# Substitutions in an antibody against an ArnR1-like protein

The target is an ArnR1-like winged helix-turn-helix domain-containing protein from the Asgard group, possibly just one domain of it.

Target sequence: MLEKEKVIIDVLDIFVSARRGLAFSDIMFQLNDIYQSRGAMMEKSLLEDIMNDLTMQGHLNKFKVGTVDTWKITEEGEDYFYSM

Starting antibody Fv, with heavy (HC) and light (LC) chains each numbered sequentially: VH: EVQLQESGPSLVKPSQTLSLTCSVTGDSVTTHAWSWIRKFPGNKLEYMGYINSFGSTNYHPSLKSRISITRDTSKNQYYLQLNSVTTEDTATYYCARFIYKYWGQGTSVTVSS VL: DIVLTQSPATLSVTPGDSVSLSCRASQSVRILLHWYQQKSHESPRLLIKYADRLLSGIPSRFSGSGSGTDFTLSINSVETEDFGMYFCQQFINGRSTFGGGTKLEIK

Folding the sequences together gives this model.
Amino acid sequence: MLEKEKVIIDVLDIFVSARRGLAFSDIMFQLNDIYQSRGAMMEKSLLEDIMNDLTMQGHLNKFKVGTVDTWKITEEGEDYFYSM
Amino acid sequence: EVQLQESGPSLVKPSQTLSLTCSVTGDSVTTHAWSWIRKFPGNKLEYMGYINSFGSTNYHPSLKSRISITRDTSKNQYYLQLNSVTTEDTATYYCARFIYKYWGQGTSVTVSS
Amino acid sequence: DIVLTQSPATLSVTPGDSVSLSCRASQSVRILLHWYQQKSHESPRLLIKYADRLLSGIPSRFSGSGSGTDFTLSINSVETEDFGMYFCQQFINGRSTFGGGTKLEIK
């Protein structure tokens, strides 16, 4: 079972490390790699909620690359990550 | 624009509880980590603790036994309670949003008989 | 707890001088070290975050450097509005400490 707060930390870590825009599938792949090695499964609906919340809070910026929804960490998102 | 404003008593007697409020506008108390910081006479700053977007708290170890930070999301406020105060708790108290780009104006609190 | 030791405690300078303020951490804080200015009767003002990232609106005469345990705030050609207190601050694993401060004063 995955706790939302811990998933948020991992999501933010991925974005801070990448330093570029990432699509939903990019995040999902990286989280699945992490959690499958721990015997857990990343729920798509949970990640959708987290990505939406972080965007609404101003921690991620959402934009399109072509037709693909893409997110990138903001300065406030990076500061938030390091506050955790 | 994010604004923070401290409010509360300016005078508290020793052994009482100091209670302060930080009122936040331009942002939600559920979106960041929100801190209390104090400045002693002599210009020394002390981080006291925070409450994060999930309501989880983290306190400076020296204060852990007597500090409480809480929030009221409906009022968009967060609070400091410091129990069993002494004259050494006399300070200017600041609320701030991490990473401390945004600070309140500060409120001066004297602990005296 | 991570102790931040700032030196010197006081710097007396003439406007136009260039200065360096030191902050040493008791254990590594990586780059999670931030610098603040505080003038009398004002709230602290963040100058530099993450050791060397100057905040928007802060004059370019301010710069930061360092990583690990040794950090420096530099002011190239001090101006009269720069006098006041300077604090370093670390924030690692959800906990923070401040240095004792350096007072920059007119000679």

All structures and outcomes here are computed predictions, not assay results.

## HC Phe98Asp

What does an acid do in CDR-H3?

Prediction: The variant outperforms the start in silico and becomes the current lead. The phenylalanine packed against target Asp79, Tyr82 and Ser83, whereas aspartate only grazes this helix. HC His32 loses its hydrogen bond to target Glu76, but HC Ile99 reaches target Ser83 and LC Tyr50 reaches target Glu78. A shorter side chain may let its neighbours settle closer.

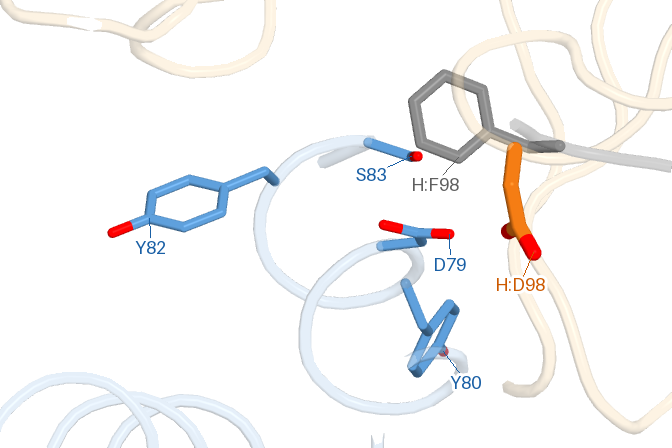
HC Phe98Asp beside target Asp79, Tyr80, Tyr82 and Ser83, with the old side chain gray, the new one orange and target residues blue. Throughout, dashed lines are the polar contacts of just the one model drawn; the text goes by what most predictions agree on, which may be fewer bonds.

## LC Tyr50Arg

How does arginine fare in CDR-L2?

Prediction: The modelled interaction gets much weaker. Tyrosine packed against target Glu78 and Tyr82 and hydrogen-bonded to Asp79. The variant has no reliable modelled placement, so its contacts are unknown.

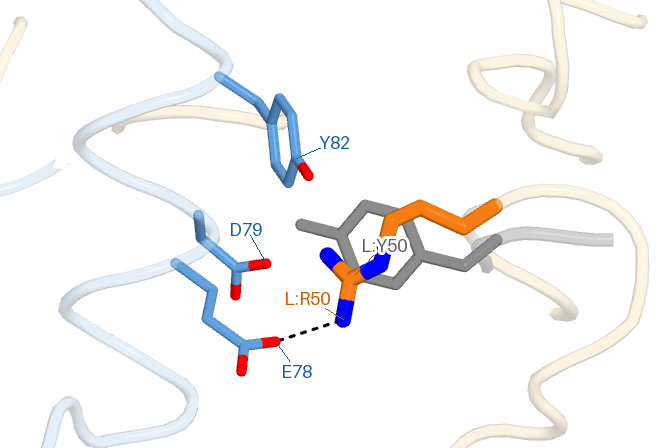
LC Tyr50Arg with target Glu78, Asp79 and Tyr82.

## HC Asp98Phe and LC Arg30Asp

What if phenylalanine returns alongside an acid in CDR-L1?

Prediction: The pair is expected to destabilize the complex. HC Phe98 again rests on target Tyr82 and Ser83, reversing the neighbouring changes seen with aspartate. LC position 30 loses its faint contact with target Tyr82. The reversion could explain the result, though neither substitution is isolated here.

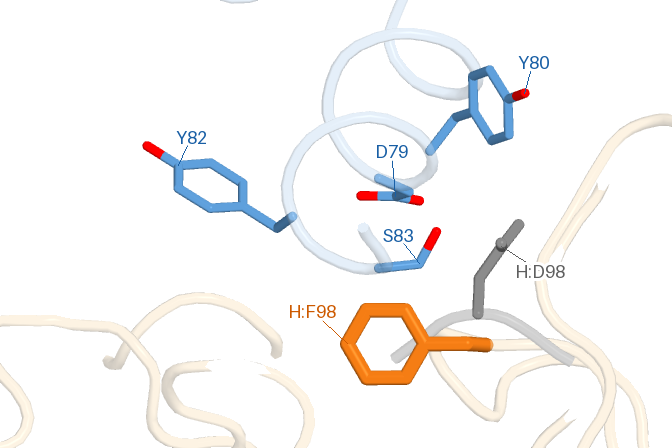
HC Asp98Phe with target Asp79, Tyr80, Tyr82 and Ser83.

## HC Tyr50Lys and LC Asn93His

How do lysine and histidine fare near the target's C-terminus?

Prediction: The variant underperforms in silico. In CDR-H2, HC position 50 trades packing on target Met84 for a hydrogen bond to the Ser83 backbone. In CDR-L3, LC position 93 loses its glancing contact with Met84. One possibility is that the new bond cannot repay the cost of partly burying a charge.

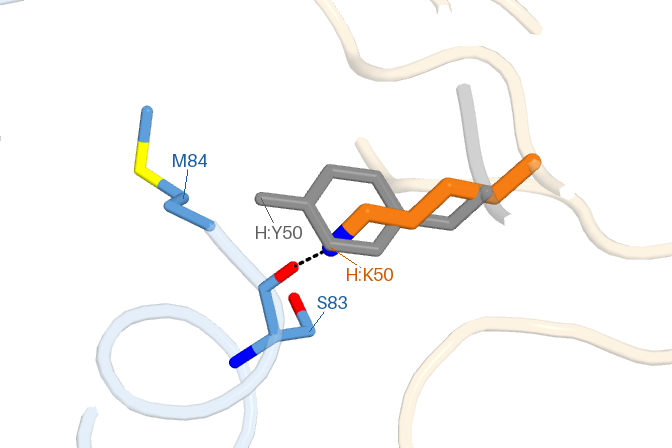
HC Tyr50Lys with target Ser83 and Met84.

## HC Thr31Ile and LC Phe91Asn

What if CDR-H1 becomes more hydrophobic and CDR-L3 more polar?

Prediction: The modelled interaction gets stronger, making this the current lead. HC Ile31 keeps threonine's packing on target Gln57 and backbone hydrogen bond to His59. LC position 91 exchanges packing on target Ser83 for a hydrogen bond to the Tyr82 backbone. An amide suits the exposed backbone at a helix end, but either substitution could be responsible.

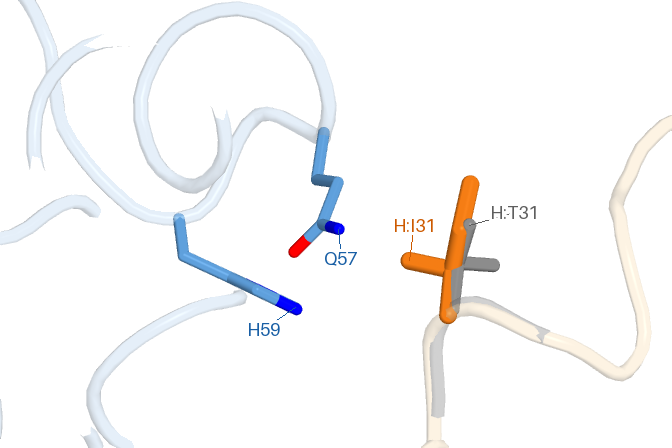
HC Thr31Ile with target Gln57 and His59.

## HC Asp98Met

What does a flexible, nonpolar side chain do here?

Prediction: Methionine is expected to destabilize the complex considerably. In the current lead, the aspartate sits against target Asp79 and Tyr80; methionine lies on Ser83 instead. HC Asn52 loses its hydrogen bond to target Glu5, and HC Ala33 leaves Tyr80. Extra length may disturb the surrounding fit.

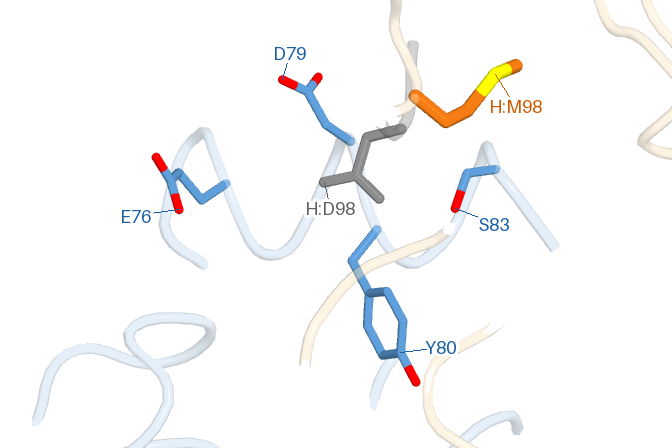
HC Asp98Met with target Glu76, Asp79, Tyr80 and Ser83.

## HC Tyr50Val

What happens when a small branched residue replaces this ring?

Prediction: The modelled interaction is essentially unchanged, and the current lead stays. Valine gives up packing on target Met84 and just brushes Ser83. Meanwhile HC Phe54 reaches Met84 and HC Ala33 meets Ser83, so neighbours appear to compensate.

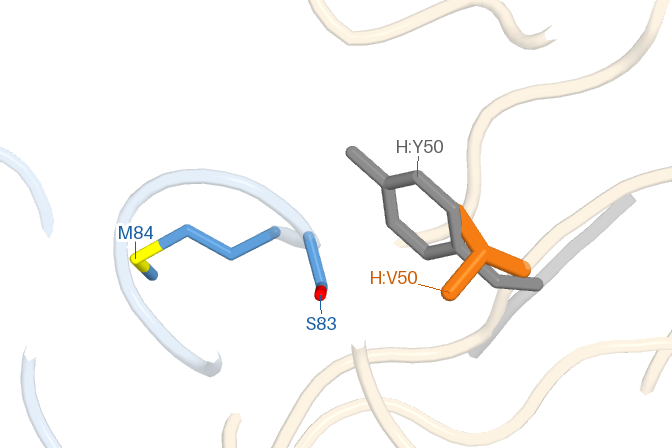
HC Tyr50Val with target Ser83 and Met84.

## HC Ile99Met

Does side-chain shape matter at this CDR-H3 position?

Prediction: The variant underperforms in silico. Isoleucine packed against target Tyr82 and Ser83. Methionine shifts to Asp79 and Tyr82, while HC Asp98 loses touch with Asp79. The stiffer, branched isoleucine may fit the helix more snugly.

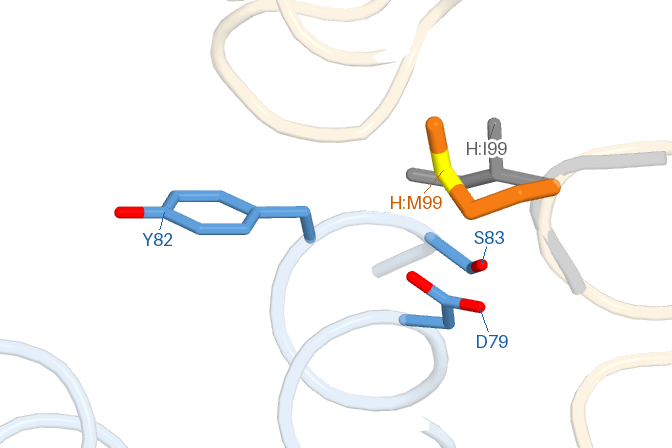
HC Ile99Met with target Asp79, Tyr82 and Ser83.

## HC Ser56His and HC Asp98Lys

What follows from a CDR-H2 histidine and a CDR-H3 charge reversal?

Prediction: The modelled interaction gets weaker. HC His56 preserves serine's hydrogen bond to target Glu5. HC Lys98 forms no salt bridge with target Asp79, moving to pack on Ser83 and bond to its backbone. Packing elsewhere on target Tyr80 and Met84 is lost. Length may again be the problem, though histidine could contribute.

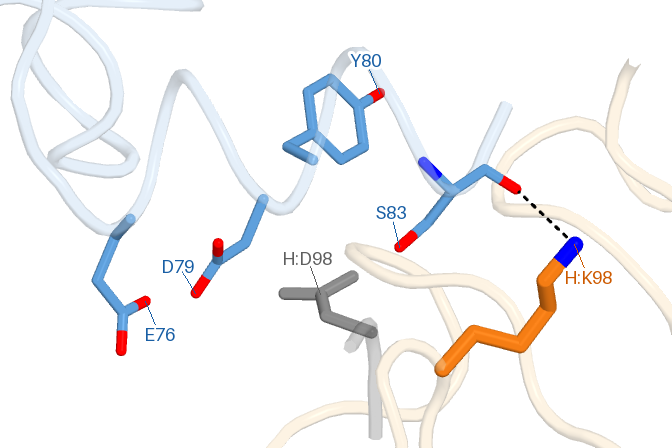
HC Asp98Lys with target Glu76, Asp79, Tyr80 and Ser83.

## HC Asn52Leu and LC Tyr50Arg

How does this arginine behave alongside a CDR-H2 leucine?

Prediction: The pair underperforms badly in silico. HC Leu52 keeps asparagine's packing on target Met84 but cannot hydrogen-bond to Glu5. LC Arg50 still contacts target Tyr82 and forms salt bridges with Glu78 and Asp79. Since arginine also fared poorly alone, charge pairing seems no substitute for the tyrosine ring.

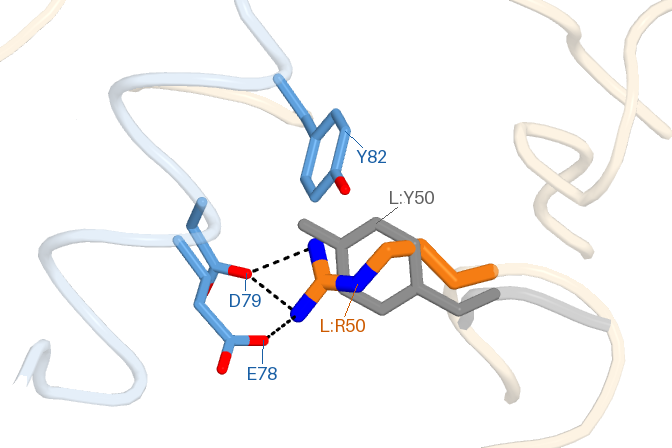
LC Tyr50Arg with target Glu78, Asp79 and Tyr82.

## HC Tyr50Asp

What does an acid do at this CDR-H2 site?

Prediction: Aspartate is expected to destabilize the complex sharply. It makes no lasting target contact, and HC positions 50 and 52 both lose target Met84. Valine shed those contacts without penalty, so an unpartnered charge is the likelier cause.

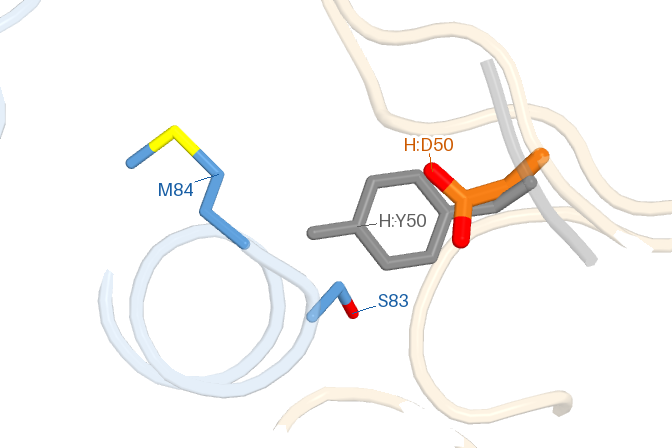
HC Tyr50Asp with target Ser83 and Met84.

## HC Phe54Val and LC Lys49Leu

What if aliphatic residues replace a CDR-H2 ring and a framework lysine?

Prediction: The modelled interaction gets far weaker. HC Phe54 packed against target Glu5 and Ile8, while LC Lys49 formed salt bridges with target Glu75 and Asp79. Valine has less reach and leucine cannot pair with acids, but the variant's placement is too uncertain to assign blame.

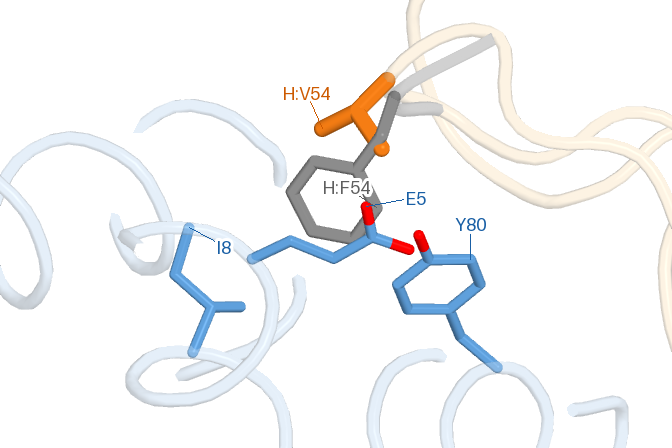
HC Phe54Val, overlaid on the earlier design's pose, with target Glu5, Ile8 and Tyr80.

## HC Tyr50Val and HC Phe54Leu

What happens when both of these CDR-H2 rings go?

Prediction: The variant outperforms the current lead in silico and replaces it. HC Leu54 retains packing on target Glu5 and Ile8, while HC Val50 only skims Ser83 and Met84. HC Asn52 and Ser53 now pack on target Tyr80, which HC Asp98 no longer does. Valine alone was neutral, pointing to leucine or the combination.

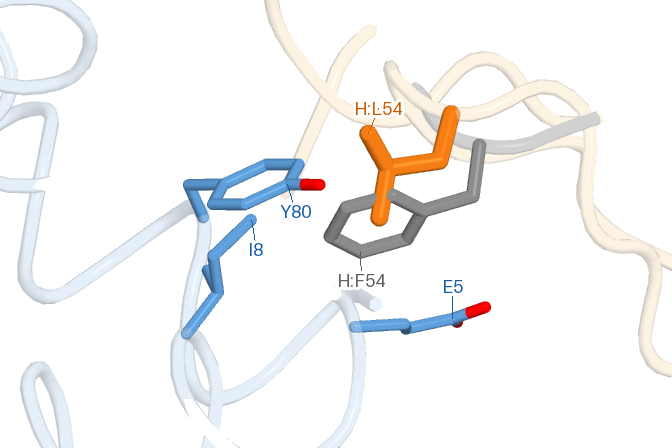
HC Phe54Leu with target Glu5, Ile8 and Tyr80.

## HC Ser53Gly and LC Gly94Arg

What if CDR-H2 loses a side chain and CDR-L3 gains one?

Prediction: The pair is expected to stabilize the complex and becomes the current lead. HC Gly53 drops serine's side-chain contacts with target Tyr80 but keeps the backbone hydrogen bond. LC position 94, previously without a stable contact, now lies against target Phe81, Tyr82 and Met84 and bonds to the Phe81 backbone. Arginine's reach plausibly helps, though it is untested alone.

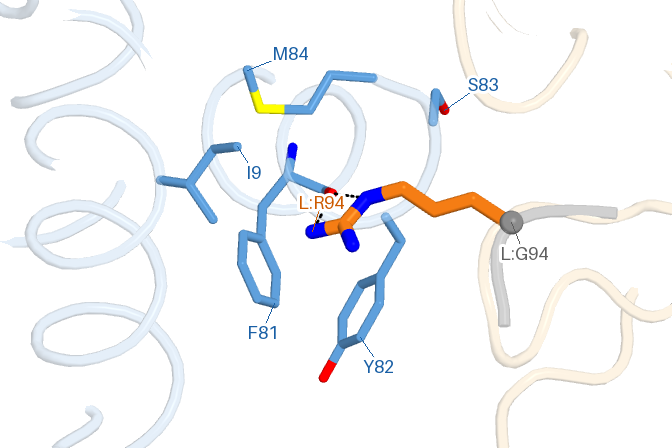
LC Gly94Arg with target Ile9, Phe81, Tyr82, Ser83 and Met84.

## HC Asp98Leu and LC Tyr50Lys

How do leucine and lysine fare around target Asp79?

Prediction: The modelled interaction weakens greatly. HC Leu98 packs on target Asp79 and Tyr80, which aspartate only grazed, but HC Ile99 loses its backbone hydrogen bond to Ser83. LC Lys50 pairs with target Glu78 and Asp79 yet gives up tyrosine's packing on Tyr82. Both substitutions echo earlier losses, so either may contribute.

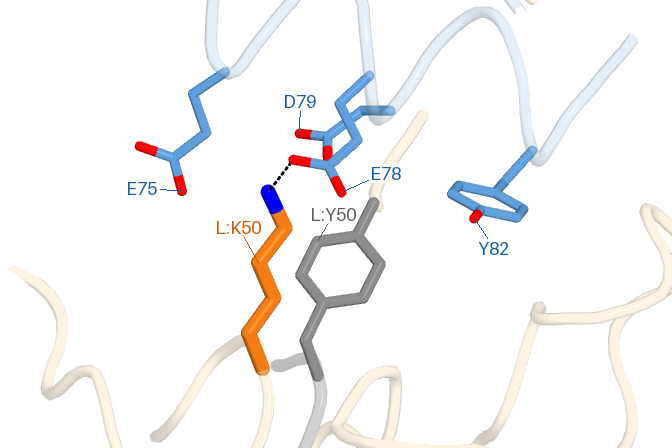
LC Tyr50Lys with target Glu75, Glu78, Asp79 and Tyr82.

## LC Leu32Trp and LC Arg53Asp

What do a bulkier CDR-L1 residue and a CDR-L2 charge reversal do?

Prediction: The variant underperforms by a wide margin in silico. LC Trp32 keeps leucine's packing on target Tyr82 and adds a hydrogen bond. LC position 53 escapes the like charge of target Arg19, but loses its Glu78 salt bridge and now sits near acidic Glu75. Heavy-chain contacts with target Glu76 and Tyr80 also loosen. Repulsion, bulk or both may be responsible.

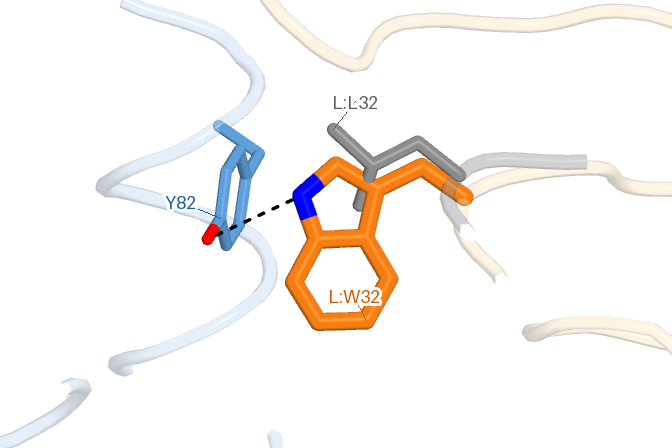
LC Leu32Trp with target Tyr82.

## The final design

The best design far outperforms the start in silico, with a confidently modelled interface. It carries HC Thr31Ile, Tyr50Val, Ser53Gly, Phe54Leu and Phe98Asp, plus LC Phe91Asn and Gly94Arg.

Final sequences: VH: EVQLQESGPSLVKPSQTLSLTCSVTGDSVTIHAWSWIRKFPGNKLEYMGVINGLGSTNYHPSLKSRISITRDTSKNQYYLQLNSVTTEDTATYYCARDIYKYWGQGTSVTVSS VL: DIVLTQSPATLSVTPGDSVSLSCRASQSVRILLHWYQQKSHESPRLLIKYADRLLSGIPSRFSGSGSGTDFTLSINSVETEDFGMYFCQQNINRRSTFGGGTKLEIK

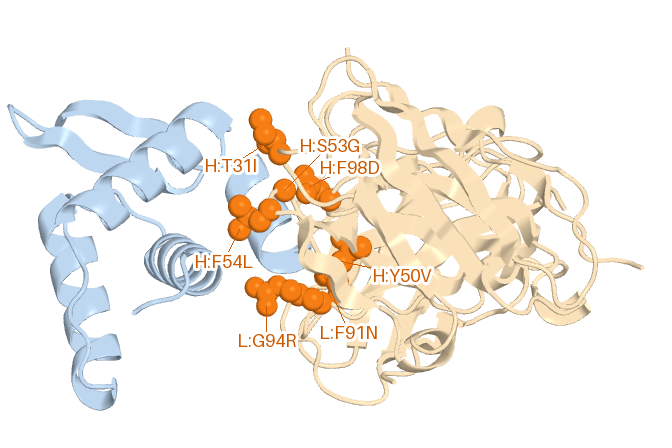
The final complex, with the target pale blue, the binder pale orange and side chains that differ from the start as orange spheres.

## What this target wants

The predictions favor a binder centred on the target's C-terminal helix. Its acids, Glu75, Glu76, Glu78 and Asp79, pair with positive side chains at LC 49, LC 53 and HC 97. LC 50 prefers tyrosine, which combines packing with a hydrogen bond to target Asp79.

At the helix end, the best model places asparagine at LC 91 and arginine at LC 94 to engage the target backbone, with leucine at LC 32 against target Tyr82. Elsewhere, leucine at HC 54 covers target Ile8, polar HC 52 and 56 bond to target Glu5, and isoleucine at HC 31 meets target Gln57.

The predictions also favor a short aspartate at HC 98 and a branched isoleucine at HC 99. They argue against larger residues at HC 98, charge at HC 50, basic replacements for LC Tyr50 and, less certainly, removing the positive charges at LC 49 and 53.